# Changing a minibinder against an MmcQ/YjbR family protein

The target is an MmcQ/YjbR family DNA-binding protein from Alphaproteobacteria: MWLRQQDHPSYSAAMSRQIVNAICRTFPGAEVSDPWGGGHDAWKVGGKMFACIGSTMPGVSVKTDSVETAQMLIDAGVGVRAPYFHRSWVNLPWSTSKDELRYRLAASYRLVRSGLTKTAQARLDPFE

The starting minibinder has 64 residues: MLTPREVFEILKKNPELLKNHKKVLKFLVKEGKITEKTQEALDTLFDNFDIAEYDPAFEAFIGR

Computed backbone of the complex, before any changes:
Amino acid sequence: MWLRQQDHPSYSAAMSRQIVNAICRTFPGAEVSDPWGGGHDAWKVGGKMFACIGSTMPGVSVKTDSVETAQMLIDAGVGVRAPYFHRSWVNLPWSTSKDELRYRLAASYRLVRSGLTKTAQARLDPFE
Amino acid sequence: MLTPREVFEILKKNPELLKNHKKVLKFLVKEGKITEKTQEALDTLFDNFDIAEYDPAFEAFIGR
């Protein structure tokens, strides 16, 4: 049953951070920086952030399409309130499965990418 | 040269400048008044964060 699938692996925080960074690195035009020198991984596309690791809460914070969506995810136990962020963001704890992380990171990336100017989007390789 | 704290306080207290923070920060970089690092730090804050609550790393960056 659990031969090669790890829906609930016991990853260290460092391993989970590596998994998230590996996923984000695959997105077209994604770049990482540490805006404040505090050890954050702030992932951006077109200069706009779509994921952030290294806040005071363990996990990765991602943008959702609305305050209502963020609240629904929190109520469902998928994530928690992302500290300091606007209310449309949620924090995904390191217990989150790799598949859920990939889904939520891609959704945030798409959302932020779609808000860039048409010229900025045209410079990016296609993403599906 | 303006410090990151000075720019942050100016923008926070001036709604028209805050509304246009990207243009203001770009102008300040072009004029040599702030670095690109300061531009990124403040732009990231104003784009994504509730400025009534601050990440401790941001507080350290602006020179508390």

The site combines the target's aromatic Trp36, Tyr84, Phe85 and Trp89 with Met49 and the positively charged Lys44, Lys48 and Arg87. The binder meets it mainly through helix 3, helix 4 and the loop between them. All structures and outcomes here come from computation, not experiment.

Each mutant is compared with the parent sequence, the best design so far, and a change is carried forward only if it improves the modelled interface.

## 1. Glu53Val

What happens when valine replaces Glu53 in binder helix 4?

The modelled interface stays about the same. Glutamate only grazes target Tyr84, while valine rests against it, but the closer contact brings no clear benefit.

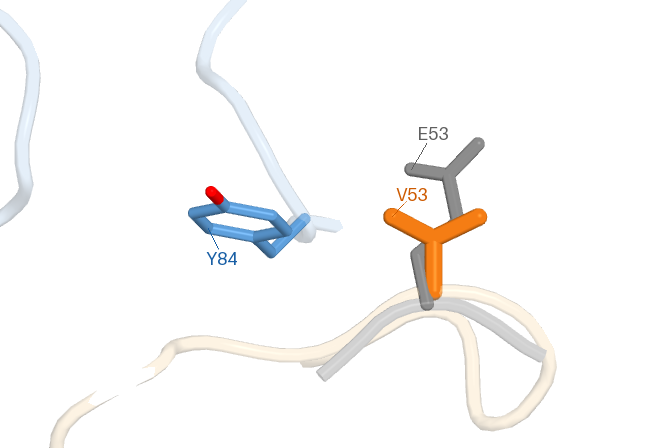
Glu53Val beside target Tyr84, with the old side chain gray, the new one orange and target residues blue. Each close-up shows one of several predicted models, with close polar atoms joined by dashes; the text goes by what most predictions agree on, which may be fewer bonds.

## 2. Lys37Tyr

How does tyrosine fare in place of Lys37 in binder helix 3?

The modelled interface deteriorates sharply. Lysine's hydrogen bond to the backbone of target Asp34 gives way to contact with target Trp36. Binder Phe58 moves from that tryptophan to target Tyr84, and binder Asp55 loses its hydrogen bond to target His40. The new ring may disturb how helix 4 sits.

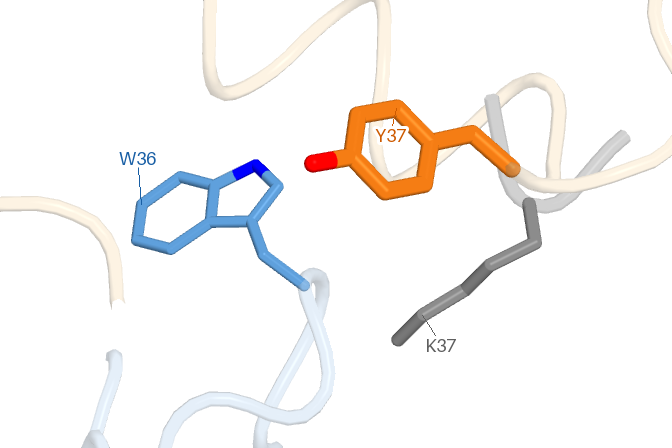
Lys37Tyr near target Trp36, with the old binder laid onto the new pose.

## 3. Leu45Ile

Does it matter if Leu45 in binder helix 3 becomes isoleucine?

The modelled interface holds steady. Isoleucine, equally large and nonpolar, turns a glancing contact with target Trp36 into a fuller one, while binder Asp55 loses its bond to target His40.

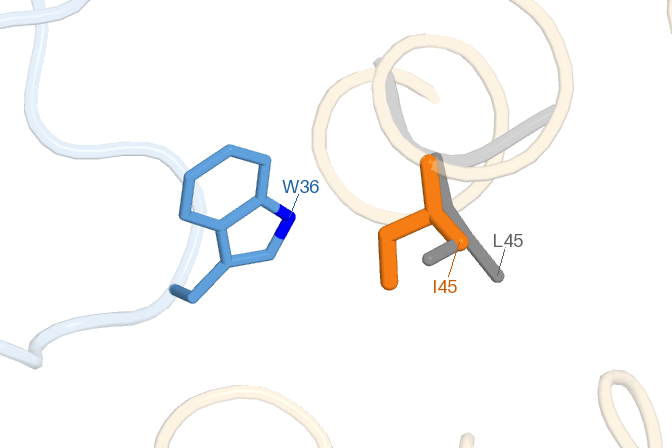
Leu45Ile next to target Trp36.

## 4. Ala57Val

What follows from enlarging Ala57 in binder helix 4 to valine?

The modelled interface deteriorates. Alanine lies against target Trp36, whereas valine meets target Tyr84. Some contacts form elsewhere, but binder Phe58 leaves target Trp36 and binder Asn48 leaves target Trp89. The branched side chain may not fit where alanine's methyl group does.

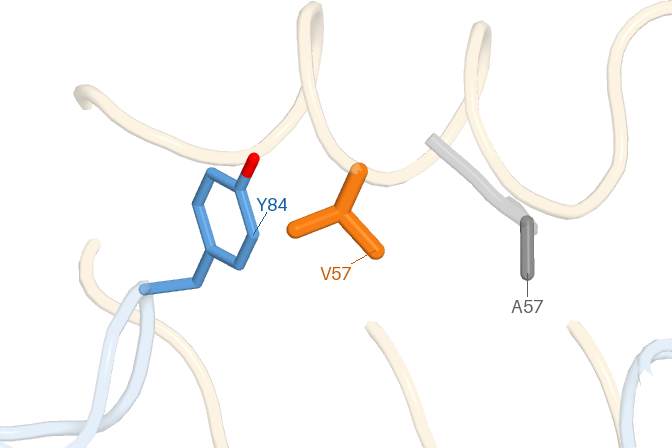
Ala57Val and target Tyr84, with the old binder superimposed on the new pose.

## 5. Asp47Glu

What if Asp47 in binder helix 3 is lengthened to glutamate?

There is little difference in the modelled interface. Aspartate only brushes target Lys48 and His86. Glutamate keeps the negative charge and reaches that lysine to form a salt bridge, perhaps worth little because water competes for both charges.

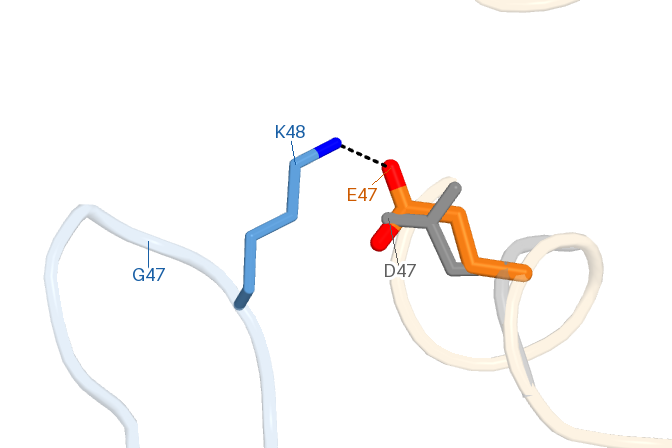
Asp47Glu with target Gly47 and Lys48.

## 6. Phe46Thr

What does swapping Phe46 for threonine do in binder helix 3?

It makes the modelled interface deteriorate. Phenylalanine hardly reaches target His86, and threonine has no lasting target contact. Yet binder Asp55, Pro56 and Phe58 all lose contacts, suggesting that the ring supports the binder's own fold.

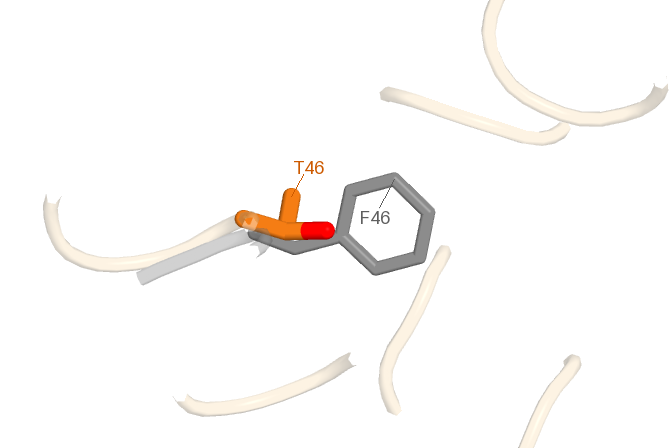
Phe46Thr, with no target residue close enough to be drawn.

## 7. Phe49Arg

How does arginine compare with Phe49 in the binder's loop?

With arginine, the modelled interface deteriorates. Phenylalanine nestles among target Trp36, Tyr84 and Phe85, and its backbone bonds to target His86. Arginine retains only the Phe85 contact, and binder Asp50 loses its backbone bond to target Tyr84. A flexible, charged chain seems a poor match for this aromatic cluster.

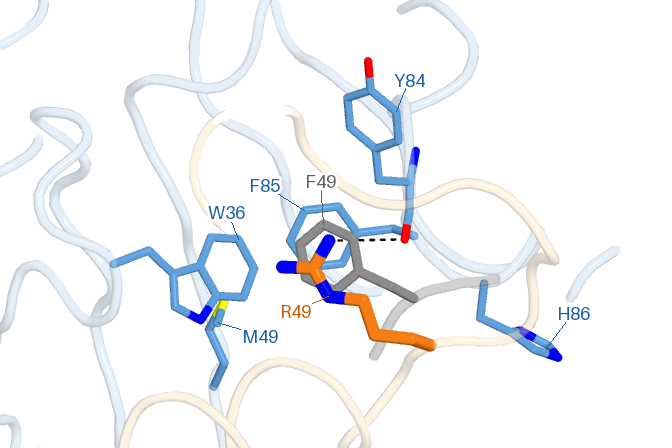
Phe49Arg among target Trp36, Met49, Tyr84, Phe85 and His86.

## 8. Glu40Trp

What comes of replacing Glu40 in binder helix 3 with tryptophan?

A large deterioration of the modelled interface follows. Glutamate hydrogen-bonds to target Ser33 and forms a salt bridge with target Lys44. Tryptophan still touches both, along with target Pro35, but makes neither polar interaction, and the binder shifts. Bulk apparently cannot replace a well-placed negative charge.

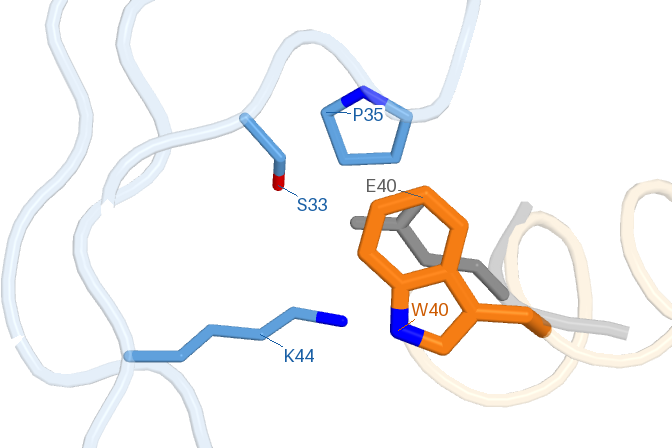
Glu40Trp beside target Ser33, Pro35 and Lys44.

## 9. Pro56Lys

What happens when Pro56 in binder helix 4 becomes lysine?

The modelled interface improves greatly, and this mutant becomes the parent sequence. Proline touches target Thr56 and Tyr84, while lysine keeps only the tyrosine. Binder Ala57 and Ala60 now join it there, and binder Asp50 gains a salt bridge to target Arg87, although binder Lys37, Asp55 and Phe58 lose contacts. Removing proline's backbone constraint may let the helix settle differently around the tyrosine.

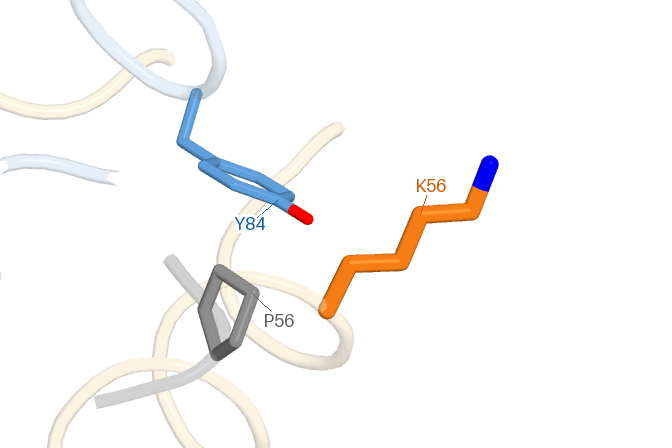
Pro56Lys at target Tyr84, with the old binder laid onto the new pose.

## 10. Phe49Leu

How does leucine do in place of the binder's loop residue Phe49?

The modelled interface deteriorates. Leucine preserves the contacts with target Tyr84 and Phe85 but loses target Trp36. Though nonpolar, it is probably too small to span the cluster as the ring does.

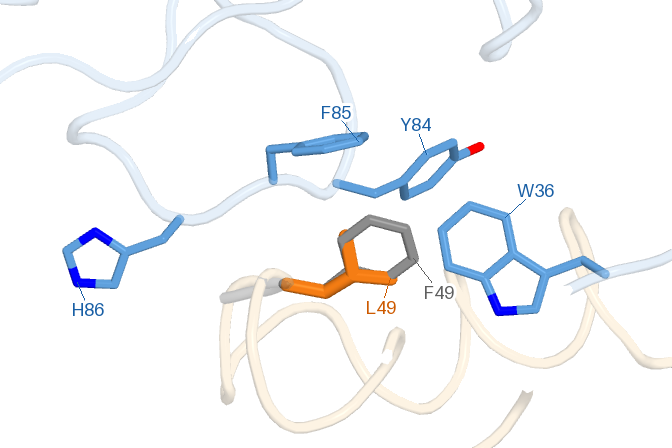
Phe49Leu with target Trp36, Tyr84, Phe85 and His86.

## 11. Asn48Ser

What if Asn48 in binder helix 3 shrinks to serine?

The modelled interface fares about as well as before. Serine gives up target Met49 and Trp89 but keeps target Phe85 and the backbone hydrogen bond with target His86, which needs no side-chain atoms.

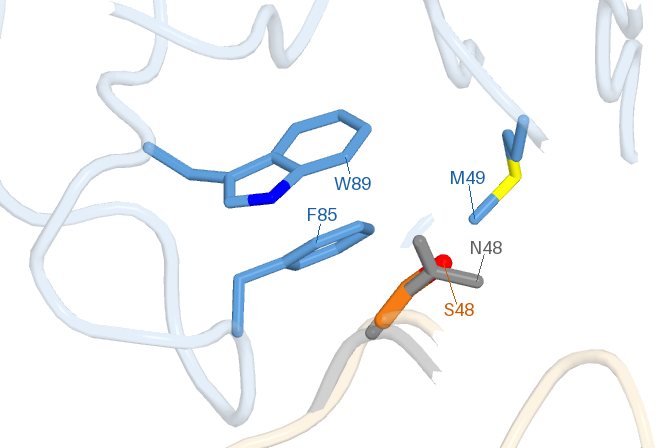
Asn48Ser near target Met49, Phe85 and Trp89.

## 12. Ala60Lys

What is the effect of lysine in place of Ala60 in binder helix 4?

The modelled interface improves, and the change joins Pro56Lys in the parent sequence. Both residues contact target Tyr84, but lysine's long chain may cover the ring better. A close approach between the like charges of binder Lys22 and target Lys48 also disappears, which could contribute.

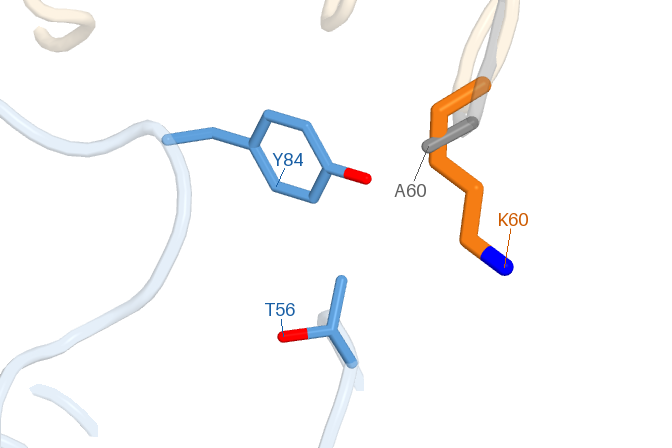
Ala60Lys beside target Thr56 and Tyr84.

## 13. Asn48Lys

How does lysine fare in place of binder Asn48?

Here the modelled interface deteriorates severely. Lysine keeps asparagine's contacts with target Met49, Phe85, His86 and Trp89, so these do not explain the result. It may be too long for the space, or its charge may sit badly near the target's own Lys48.

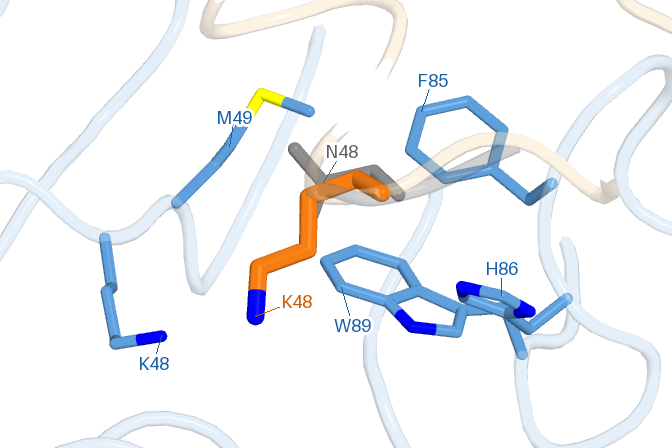
Binder Asn48Lys among target Lys48, Met49, Phe85, His86 and Trp89.

## 14. Asn48Val

And what if binder Asn48 becomes valine?

The modelled interface is essentially no better or worse. Valine keeps the contacts with target Met49, Phe85 and Trp89 and the backbone bond to target His86. Together with serine, this suggests that compactness matters more here than polarity.

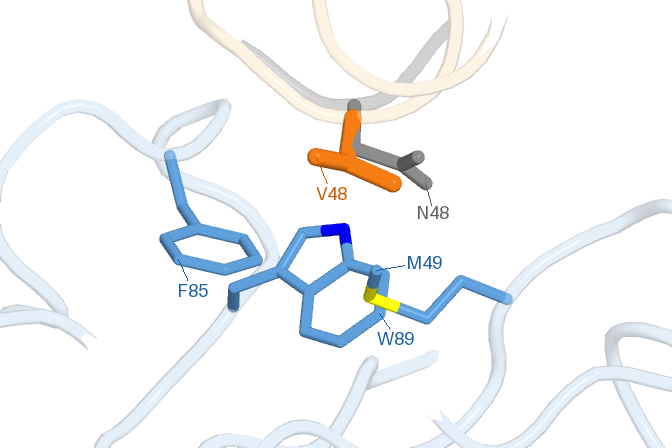
Asn48Val with target Met49, Phe85 and Trp89.

## 15. Asp47Ile

What does isoleucine do in place of Asp47 in binder helix 3?

The modelled interface deteriorates greatly. In this parent sequence aspartate just skims target Gly47, and isoleucine makes no stable contact, so contacts offer little explanation. Since glutamate is tolerated in the starting design, the position may favor an acidic, water-friendly side chain.

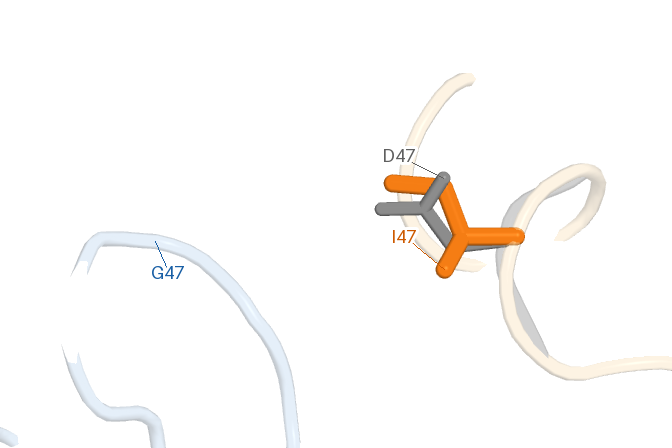
Asp47Ile near target Gly47.

## 16. Phe49Tyr

Does it matter if binder Phe49 gains a hydroxyl, becoming tyrosine?

It does: the modelled interface deteriorates. The ring still meets target Trp36, Tyr84 and Phe85, but binder Lys56 and Lys60 both lose target Tyr84. Accommodating the hydroxyl may unsettle the packing of helix 4.

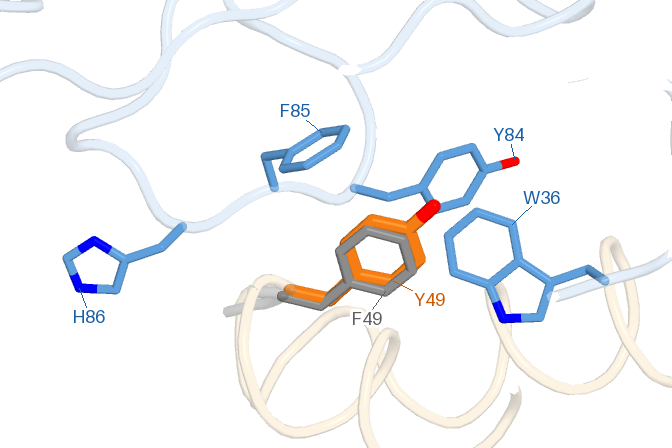
Phe49Tyr among target Trp36, Tyr84, Phe85 and His86.

## 17. Asn48Phe

What results when phenylalanine replaces binder Asn48?

The modelled interface deteriorates steeply. The residue keeps target Met49, Phe85 and the His86 backbone bond but trades target Trp89 for target Lys48. Binder Asp50 also loses its salt bridge to target Arg87. As with lysine, excess size is a plausible cause.

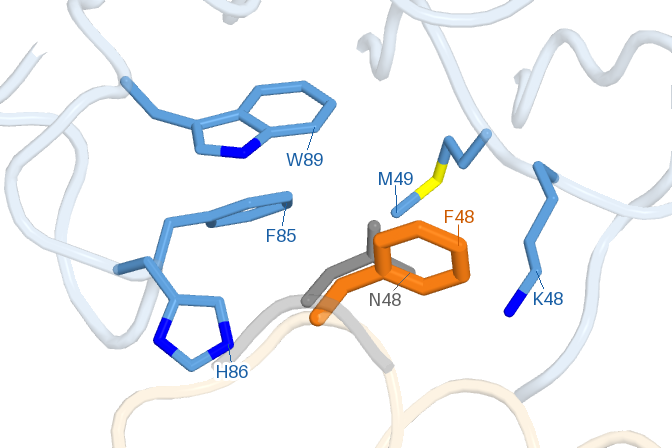
Binder Asn48Phe beside target Lys48, Met49, Phe85, His86 and Trp89.

## The final design and what the target wants

The best design carries Pro56Lys and Ala60Lys: MLTPREVFEILKKNPELLKNHKKVLKFLVKEGKITEKTQEALDTLFDNFDIAEYDKAFEKFIGR

Its interface is confidently predicted and, as modelled, greatly improved over the start.

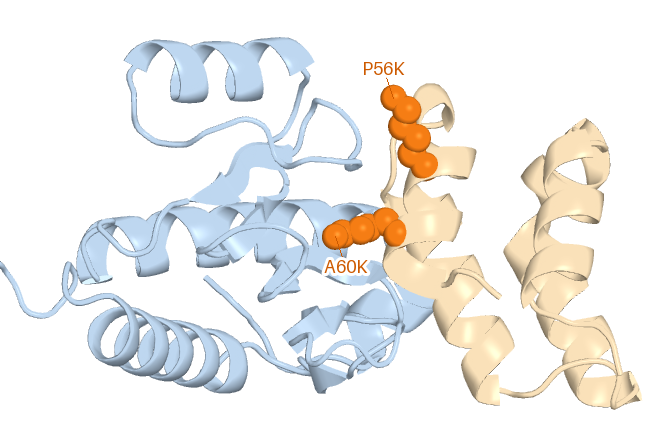
The final complex, with the target pale blue, the binder pale orange and the Pro56Lys and Ala60Lys side chains as orange spheres.

The predictions favor a binder that surrounds target Trp36 and Tyr84. Binder Phe49 spans both and does better than arginine, leucine or tyrosine. Binder Phe61 also touches both, while lysines at binder positions 56 and 60 lie against the tyrosine.

Polar contacts frame this core. The favored design keeps acidic binder Glu40 at target Ser33 and Lys44, binder Thr44 bonded to that same lysine, and binder Asp50 paired with target Arg87. Binder position 48 bonds through its backbone to target His86 and suits a compact residue such as asparagine, serine or valine.

On the binder, the predictions argue against long or bulky residues at 48, tyrosine at 37, tryptophan at 40, valine for Ala57, and replacing Phe46 with threonine or Asp47 with isoleucine, even though those last two positions scarcely touch the target.